Antibody mutants against HigA

The target is killer suppression protein HigA from Burkholderiales, possibly just one domain of it. The binding site is mostly helical, with an adjoining loop, and mixes charged side chains with small nonpolar patches.

Target sequence: MGLEVAFRSKELRSTCESPAKAKRELGEGAAAALRRYLADLEAAETVAELVEMGLDFENCGSKVGLIRFGLSEGRHLYCEVNHQHVPMSGEAVDWSKVSRLKVIHIGGDL

Starting antibody Fv: VH: EVTLKESGPALVKPTQTLTLTCTFSGFSLTKFNDIVGWIRQPPGKALEWLANIWGDDGKYYNPSLKNRLTISKDTSKNQVVLTMTNMDPVDTATYYCAREYARKLDVWGQGTMVTVSS VL: DIQMTQSPSSLSASVGDRVTITCLASEDIGKALAWYQQKPGKAPKLLIYAASRLQSGVPSRFSGSGSGTDYTLTISSLQPEDFATYYCQQFKSLPATFGGGTKVEIK

Computed backbone of the complex, before any changes:
């Protein structure tokens, strides 16, 4: 139950699934923020529900369906829509139909 | 229905260790994002966050009290236990446990008053 | 640690008044803010989460707003049961700090 979260690489998965590794790589504050975002993703069924939960994320205008979550000091958790076709409502992503995300980067600006 | 209830001694002497138990129902504290926290409130003063424990046994402490606090859980008994060492009269407070869900403390126990006095 | 500065520390108001309470965070907390009501001898009760979302069972006269560092709880028409102390709490980072409280008293 909840958003289906995939990972671009085994390294990204390991960072997300290992609190100790996240702490070593990101520091205590950013690792705690990452863990809390992952909990939010598991609690929501769609990205639209994250907004209802008060999640602070940004649309990254450089790519349709790319979003990011602030961790600390300019670092972010980057996710992209992971559907075969990005659900759209007109020219905008229909976040109420987005139930799959892929983690593509954790760190500074892409 | 989610409920939580605090139990422990009403009176503790200075330097002793306080042990508080939170007994909960309506959730199992076994998913990584099941969270129980402890908050205290000295008489007439503001709320202070102390610690929390997650379903995957992640533990986080208020840095100002880190050396004095230990949090643990026994999911078979639906209990969370907080210990606080070297009690001092300034630690006199009502102690609450609460469930955290989606960045809010949505259910609180009734609180238990702990007085630290000779 | 993120400090939450709550103001005023106390206020006096009459039934029917519009009451506004503010919380200022020491850094951007991204709307990760909850408001609680506490009556004497009772545990706090959640009113608002995500800065502006009303908890189930809370009367619609309560509302929250704000973003970044500045947040506000508003009671549009104060009722006798609303005389209490109100706290904000941030959930951006640990420790999940509370504001100092605002006591709302009957005039």
């Amino acid at each position: 139950m909840g958003l289906e979260v995939a990972f671009r690489s085994k390294e990204l998965r390991s960072t997300c699934e290992s609190p100790a590794k996240a702490k070593r790589e990101l520091g205590e504050g950013a690792a705690a923020a990452l863990r809390r975002y992952l909990a939010d993703l598991e609690a929501a069924e769609t990205v639209a529900e994250l907004v209802e939960m008060g999640l602070d994320f940004e649309n990254c205008g450089s790519k349709v369906g790319l979003i990011r979550f602030g961790l600390s000091e300019g670092r972010h958790l980057y996710c992209e829509v992971n559907h075969q076709h990005v659900p759209m409502s007109g020219e905008a992503v229909d976040w109420s139909k987005v139930s799959r995300l892929k983690v593509i980067h954790i760190g500074g600006d892409l | 229905e989610v409920t939580l209830k605090e139990s422990g001694p009403a009176l503790v002497k200075p330097t002793q260790t306080l042990t508080l138990t939170c007994t909960f129902s309506g959730f199992s504290l076994t998913k990584f994002n099941d969270i129980v926290g402890w908050i205290r409130q000295p008489p007439g003063k503001a709320l202070e966050w102390l610690a929390n424990i997650w379903g995957d046994d992640g533990k986080y402490y208020n840095p100002s009290l880190k050396n004095r606090l230990t949090i643990s859980k026994d999911t078979s008994k639906n209990q969370v236990v907080l210990t606080m060492t070297n009690m001092d009269p300034v630690d006199t407070a009502t102690y609450y446990c609460a469930r955290e869900y989606a960045r809010k403390l949505d259910v609180w126990g009734q609180g238990t008053m702990v007085t630290v006095s000779s | 640690d993120i400090q939450m500065t709550q103001s005023p520390s106390s206020l006096s108001a009459s039934v029917g008044d519009r009451v506004t309470i503010t919380c200022l965070a020491s850094e951007d907390i991204g709307k990760a803010l909850a408001w609680y009501q506490q009556k004497p001898g009772k545990a706090p009760k959640l009113l608002i989460y995500a800065a502006s979302r009303l908890q189930s069972g809370v009367p619609s006269r309560f509302s929250g707003s704000g973003s970044g560092t500045d947040y506000t709880l508003t009671i549009s028409s104060l009722q006798p049961e609303d005389f209490a102390t109100y706290y904000c709490q941030q959930f951006k980072s640990l420790p999940a700090t509370f504001g100092g409280g605002t006591k709302v008293e009957i005039k």

Every statement about binding comes from scoring a predicted interface, so structures and outcomes alike are computed, not measured. Numbering runs sequentially along each chain. Antibody residues carry VH or VL, and all others belong to the target. Each mutant is made from and compared with the current lead, initially the starting Fv.

What happens with VH Arg103→Met, where the arginine forms a salt bridge with Asp40 and lies against the similarly charged Arg36?

Prediction: Computed binding goes down, and the mutant has no reliable pose. The salt bridge probably outweighs any repulsion from Arg36.

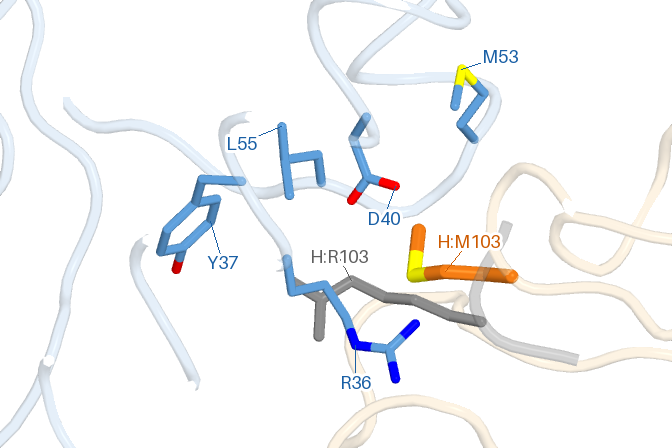
VH Arg103→Met, with the old side chain gray, the new one orange, and target Arg36, Tyr37, Asp40, Met53 and Leu55 blue. These views use one predicted model apiece and draw its polar contacts as dashes; a bond that most other predictions lack is treated as absent in the text.

How does VH Phe32→Val + VL Arg53→Phe fare, given that the first position rests on Leu38 and Ala39 and the second on Glu52?

Prediction: It scores below the current lead. Its placement is uncertain, and neither mutation can be singled out.

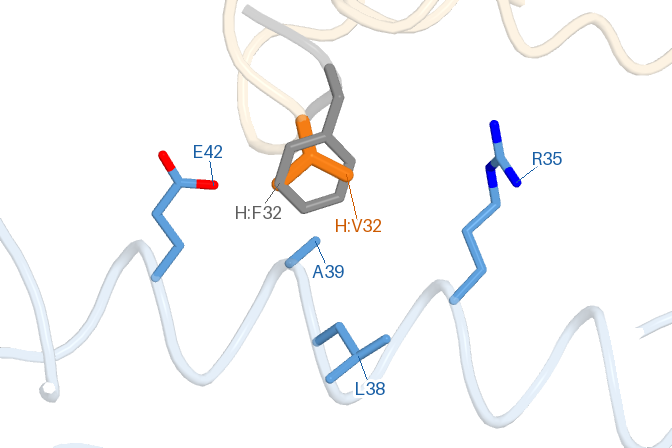
VH Phe32→Val beside Arg35, Leu38, Ala39 and Glu42.

What if VH Phe32→Ser alone replaces the ring that meets Leu38 and Ala39?

Prediction: Predicted affinity decreases. No dependable pose emerges, but serine is probably too small and polar to cover this patch.

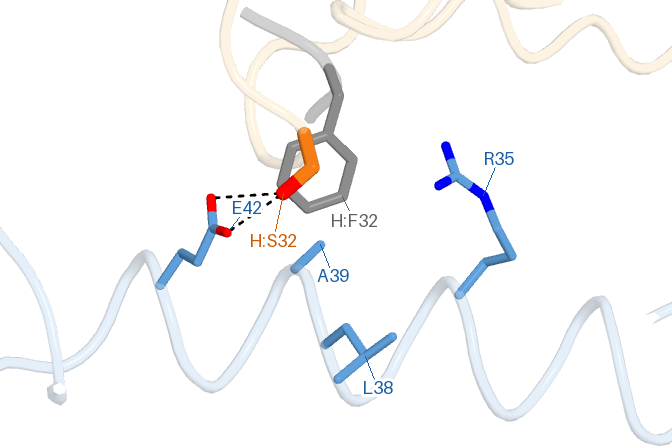
VH Phe32→Ser beside Arg35, Leu38, Ala39 and Glu42.

What follows from VH Tyr60→Pro + VL Ala50→Ser, where the tyrosine hydrogen-bonds to Arg35 and the alanine sits against Met53?

Prediction: This is a predicted loss, with no trustworthy contacts to inspect. Proline may distort the backbone, or serine may suit methionine less well.

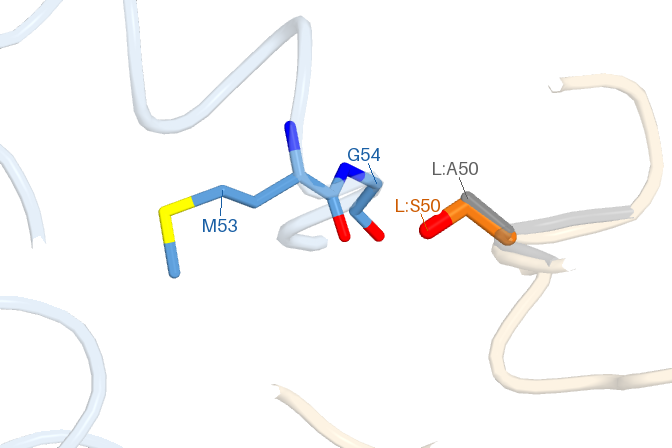
VL Ala50→Ser, laid onto the earlier design's pose, near Met53 and Gly54.

What does VL Gly30→Ile do at a position that only grazes Gly54?

Prediction: Computed binding is about unchanged, and the mutation is not kept. Isoleucine merely brushes Tyr37 and Gly54, suggesting a peripheral position.

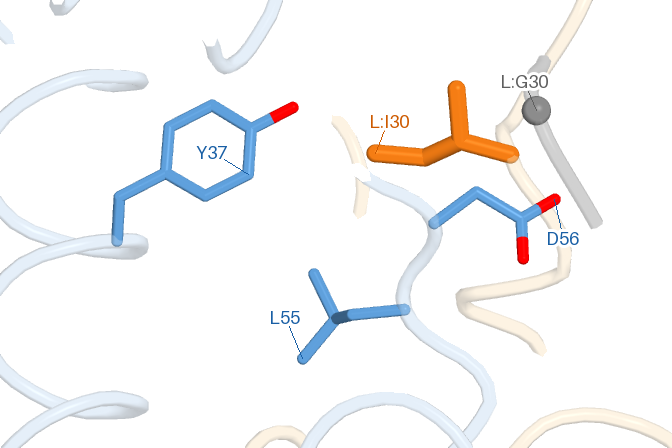
VL Gly30→Ile near target Tyr37, Leu55 and Asp56.

What about VH Asp56→Gln, where the aspartate makes a salt bridge with Arg35?

Prediction: The mutant is predicted to bind more weakly. Its pose is unresolved, though a neutral amide probably cannot replace the charge pairing.

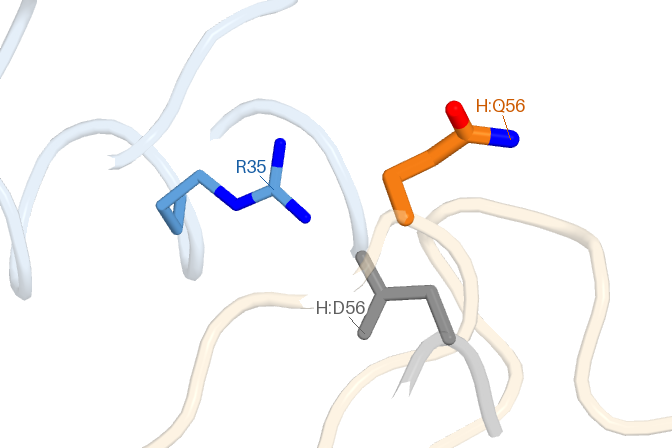
VH Asp56→Gln beside Arg35.

How does the interface respond to VH Trp54→Asp, where the tryptophan lies against Arg35?

Prediction: Computed binding goes down, with no clear pose. Although aspartate could pair with arginine, this position seems to need a broad packing surface.

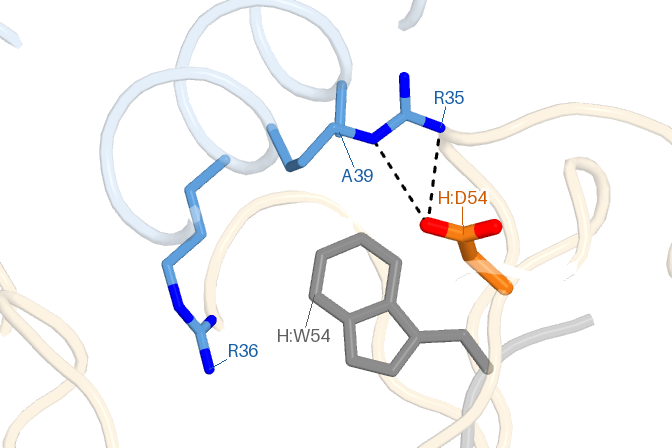
VH Trp54→Asp near Arg35, Arg36 and Ala39.

What comes of VH Tyr60→Ala + VL Phe91→Asn, where the tyrosine hydrogen-bonds to Arg35 and the phenylalanine just reaches Arg36?

Prediction: The mutant scores above the current lead and replaces it. VH Ala60 grazes Ala32, while VL Asn91 makes a backbone hydrogen bond with Arg36. Elsewhere, VH Asn33 gains packing and a backbone hydrogen bond with Glu42, and VH Trp54 now meets Arg36. Removing bulk may let the antibody settle closer, but the two mutations cannot be credited separately.

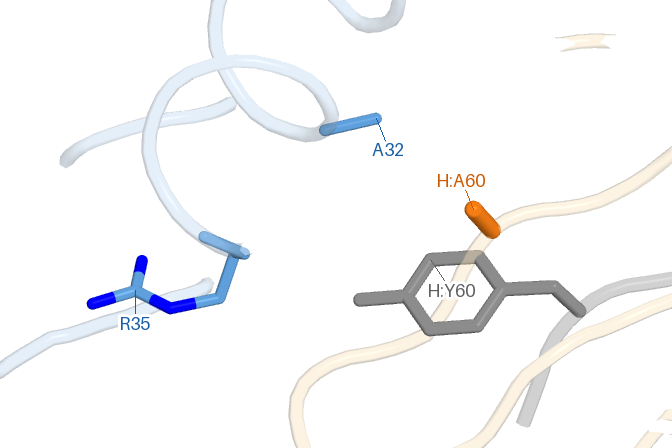
VH Tyr60→Ala near Ala32 and Arg35.

What does VH Trp54→Asp do in this background, where the ring contacts both Arg35 and Arg36?

Prediction: Predicted affinity decreases sharply. The mutant cannot be placed reliably, and lost packing against both arginines is a plausible cause.

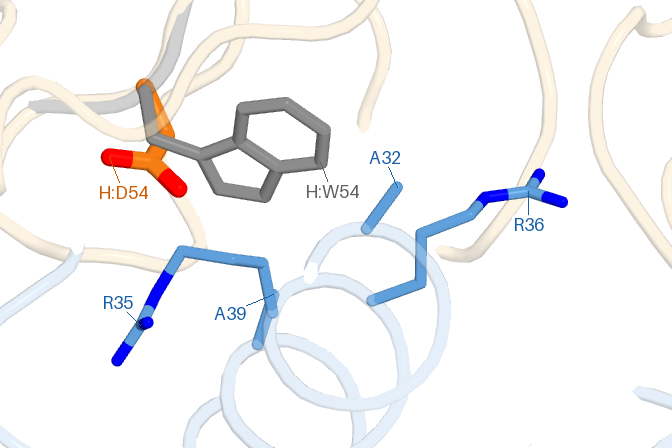
VH Trp54→Asp, laid onto the earlier design's pose, near Ala32, Arg35, Arg36 and Ala39.

How does VH Asn33→Ser + VH Glu100→Arg fare, where the asparagine contacts Ala39 and Glu42 and the glutamate forms a salt bridge with Arg36?

Prediction: The result is a large predicted loss, without a settled pose. Putting a positive charge opposite Arg36 is a likely cause, although the serine may contribute.

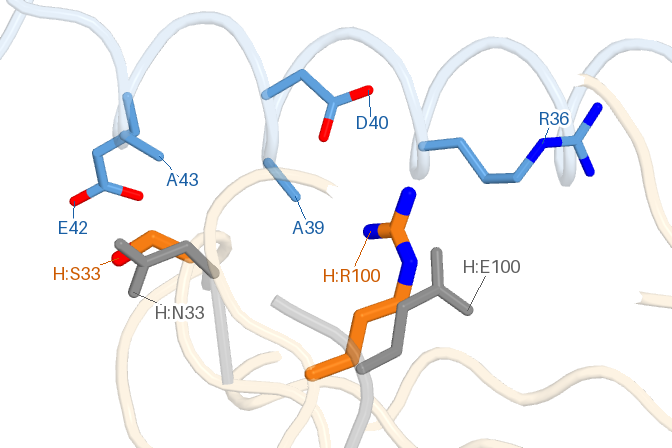
VH Asn33→Ser + VH Glu100→Arg near Arg36, Ala39, Asp40, Glu42 and Ala43.

What if VH Trp54→Phe changes the side chain lying against Arg35 and Arg36?

Prediction: Computed binding goes up, and this becomes the current lead. Phenylalanine packs against the same arginines, so the contacts do not explain the gain. A smaller ring may fit more easily while keeping the flat face that aspartate lacks.

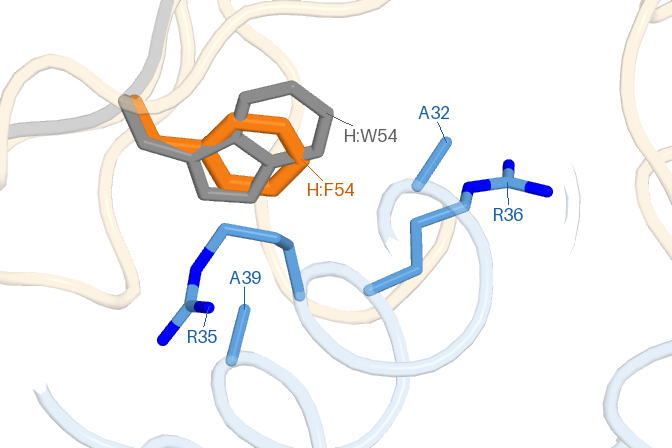
VH Trp54→Phe near Ala32, Arg35, Arg36 and Ala39.

What happens with VH Phe32→Ile + VH Asn33→Ala, where the phenylalanine touches Leu38 and Ala39, and the asparagine now touches Ala39, Glu42 and Ala43?

Prediction: The pair brings a large predicted gain and is carried forward. VH Ile32 keeps Leu38 and Ala39 and adds Arg35 and Glu42, while VH Ala33 rests on Glu42 and Ala43. Both make backbone hydrogen bonds with Glu42. Together, these more compact nonpolar residues may bring the loop closer to the helix.

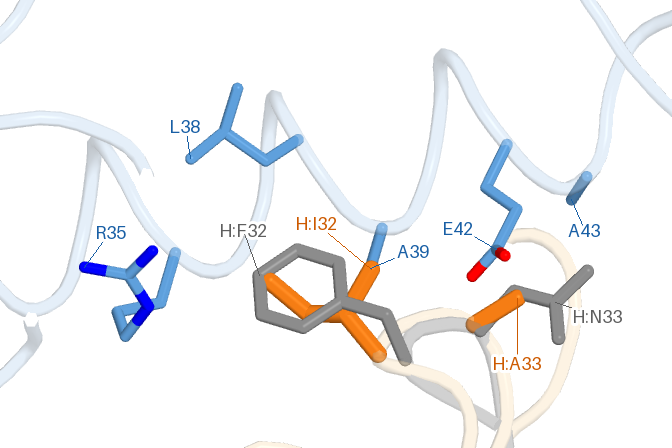
VH Phe32→Ile + VH Asn33→Ala near Arg35, Leu38, Ala39, Glu42 and Ala43.

What is the effect of VH Tyr101→Arg, where the tyrosine covers Ala43?

Prediction: The mutant scores below the current lead. Arginine hardly reaches Ala43, and the salt bridge between VL Lys92 and target Asp56 disappears. A flexible, charged side chain probably suits this nonpolar spot less well.

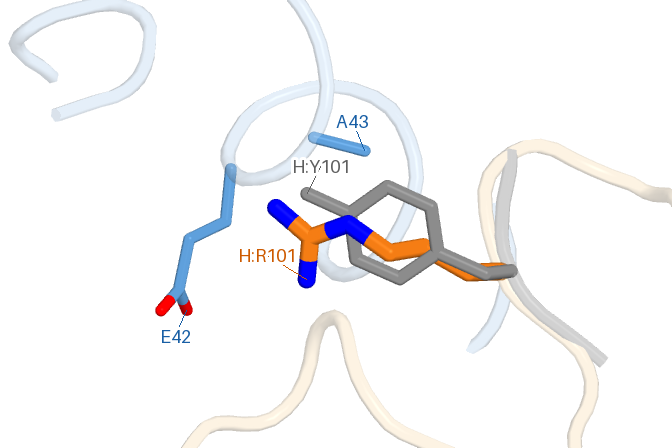
VH Tyr101→Arg beside Glu42 and Ala43.

What about VH Ala33→Leu + VH Arg103→His, where the alanine meets Glu42 and Ala43, and the arginine lies against Arg36 and pairs with Asp40?

Prediction: Computed binding goes down steeply. VH Leu33 still touches Glu42 and Ala43, but both it and VH Ile32 lack the backbone hydrogen bonds to Glu42. VH His103 hydrogen-bonds to Arg36 and Asp40 and touches Leu55, without the salt bridge. Crowding by leucine and the lost charge may both matter.

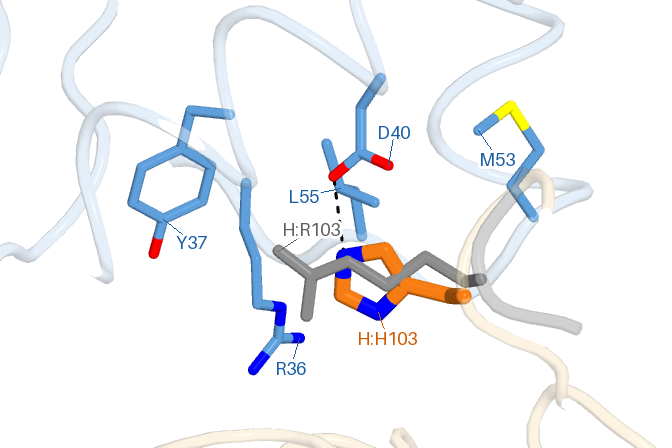
VH Arg103→His near Arg36, Tyr37, Asp40, Met53 and Leu55.

How does VH Asp56→Gln + VH Arg103→His fare, where the old residues form salt bridges with Arg35 and Asp40, respectively?

Prediction: It is predicted to bind far more weakly. VH Gln56 only skims Pro19 and Arg35. VH His103 hydrogen-bonds to Arg36 and Asp40 and packs against Asp40, Met53 and Leu55, while VH Ile35 gains contact with Ala39. These additions apparently cannot make up for the lost charge pairs.

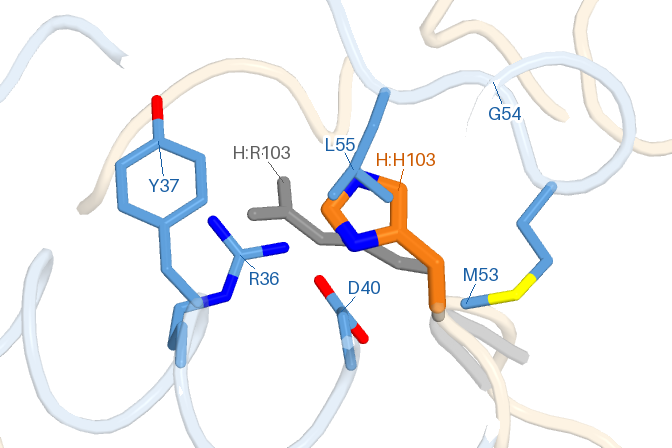
VH Arg103→His near Arg36, Tyr37, Asp40, Met53, Gly54 and Leu55.

What does VL Tyr49→Ser do at a framework position in faint contact with Glu52?

Prediction: Predicted affinity stays about level, and the current lead stands. Serine makes no lasting target contact, suggesting that the tyrosine adds little.

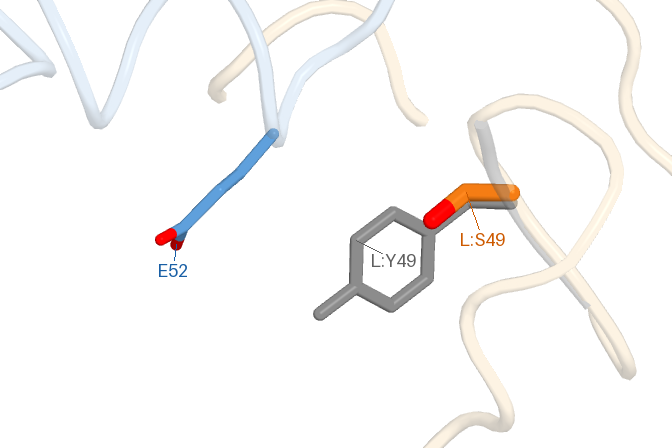
VL Tyr49→Ser near Glu52.

What follows from VH Asp57→Lys + VH Tyr101→Phe, where the aspartate brushes Pro19 and the tyrosine rests on Ala43?

Prediction: Predicted affinity decreases. VH Lys57 has no stable target contact and VH Phe101 still meets Ala43, so the contacts leave this unexplained. Either the charge reversal or the missing hydroxyl could be responsible.

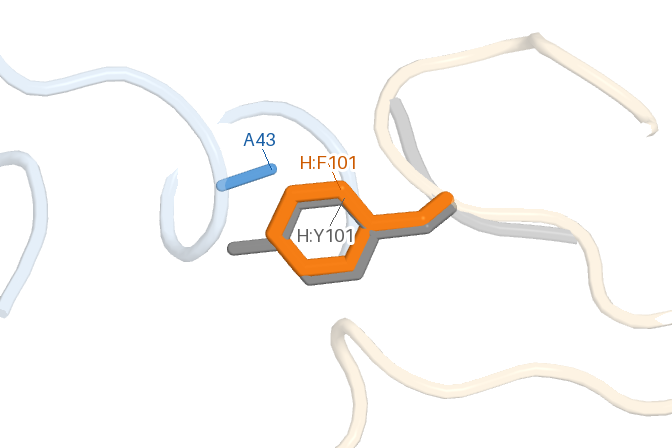
VH Tyr101→Phe beside Ala43.

What comes of VH Arg103→Val + VL Asn91→Asp, where the arginine touches Arg36 and pairs with Asp40, and the asparagine makes a backbone hydrogen bond with Arg36?

Prediction: The mutant scores far below the current lead. VH Val103 touches only Met53. VL Asp91 forms a salt bridge with Arg36, but VL Lys92 loses its bridge to target Asp56 and VL Leu94 leaves Arg36. The new charge pair seems too little to offset these losses.

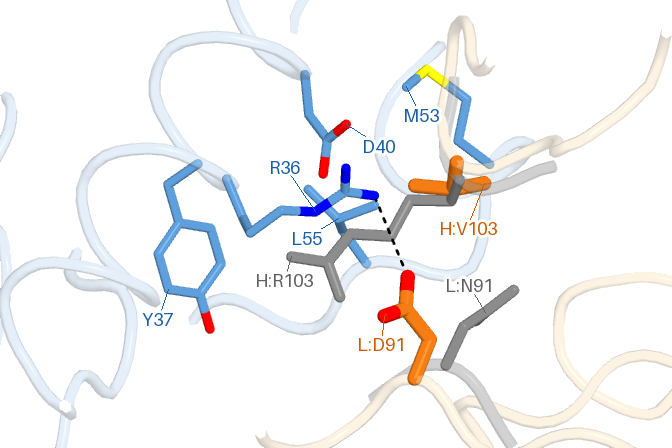
VH Arg103→Val + VL Asn91→Asp near Arg36, Tyr37, Asp40, Met53 and Leu55.

The best design overall carries VH Phe32→Ile + VH Asn33→Ala + VH Trp54→Phe + VH Tyr60→Ala + VL Phe91→Asn. It is predicted to bind far more tightly than the start, and its interface is modelled with confidence.

Final sequence: VH: EVTLKESGPALVKPTQTLTLTCTFSGFSLTKIADIVGWIRQPPGKALEWLANIFGDDGKAYNPSLKNRLTISKDTSKNQVVLTMTNMDPVDTATYYCAREYARKLDVWGQGTMVTVSS VL: DIQMTQSPSSLSASVGDRVTITCLASEDIGKALAWYQQKPGKAPKLLIYAASRLQSGVPSRFSGSGSGTDYTLTISSLQPEDFATYYCQQNKSLPATFGGGTKVEIK

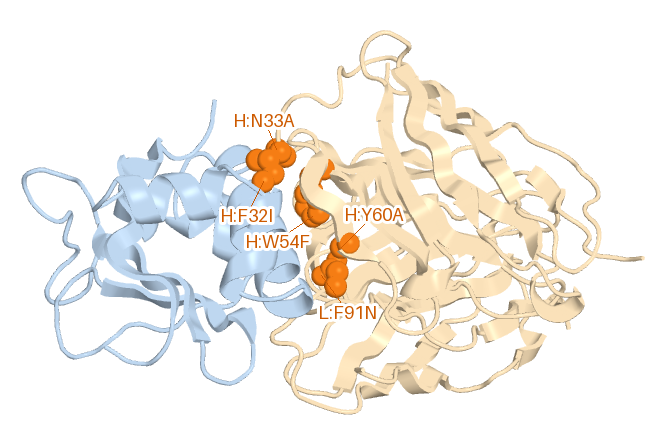
The whole final complex, with the target pale blue, the binder pale orange, and side chains that differ from the start as orange spheres.

What does this target want from a binder?

The predictions favor matched charges along the helix: VH Asp56 opposite Arg35, VH Glu100 opposite Arg36, and VH Arg103 opposite Asp40. Single mutants support the first and last pairs, while VH Glu100 is changed only in combination. In the final model, VL Lys92 also pairs with target Asp56, and VH Lys66 with Glu28.

Around these charges, they favor compact packing. Phenylalanine suits VH 54, against Arg35, Arg36 and Ala39. VH Ile32 and VH Ala33 together fit the helix and make backbone hydrogen bonds with Glu42, while VH Tyr101 covers Ala43. VH Ala60 and VL Asn91 are favored as a pair.

They argue against neutralizing or reversing the central charges, placing aspartate at VH 54, serine at VH 32 or arginine at VH 101, and probably adding bulk at VH 33. The mutations tried at VL 30 and VL 49, on the rim, make little difference to computed binding.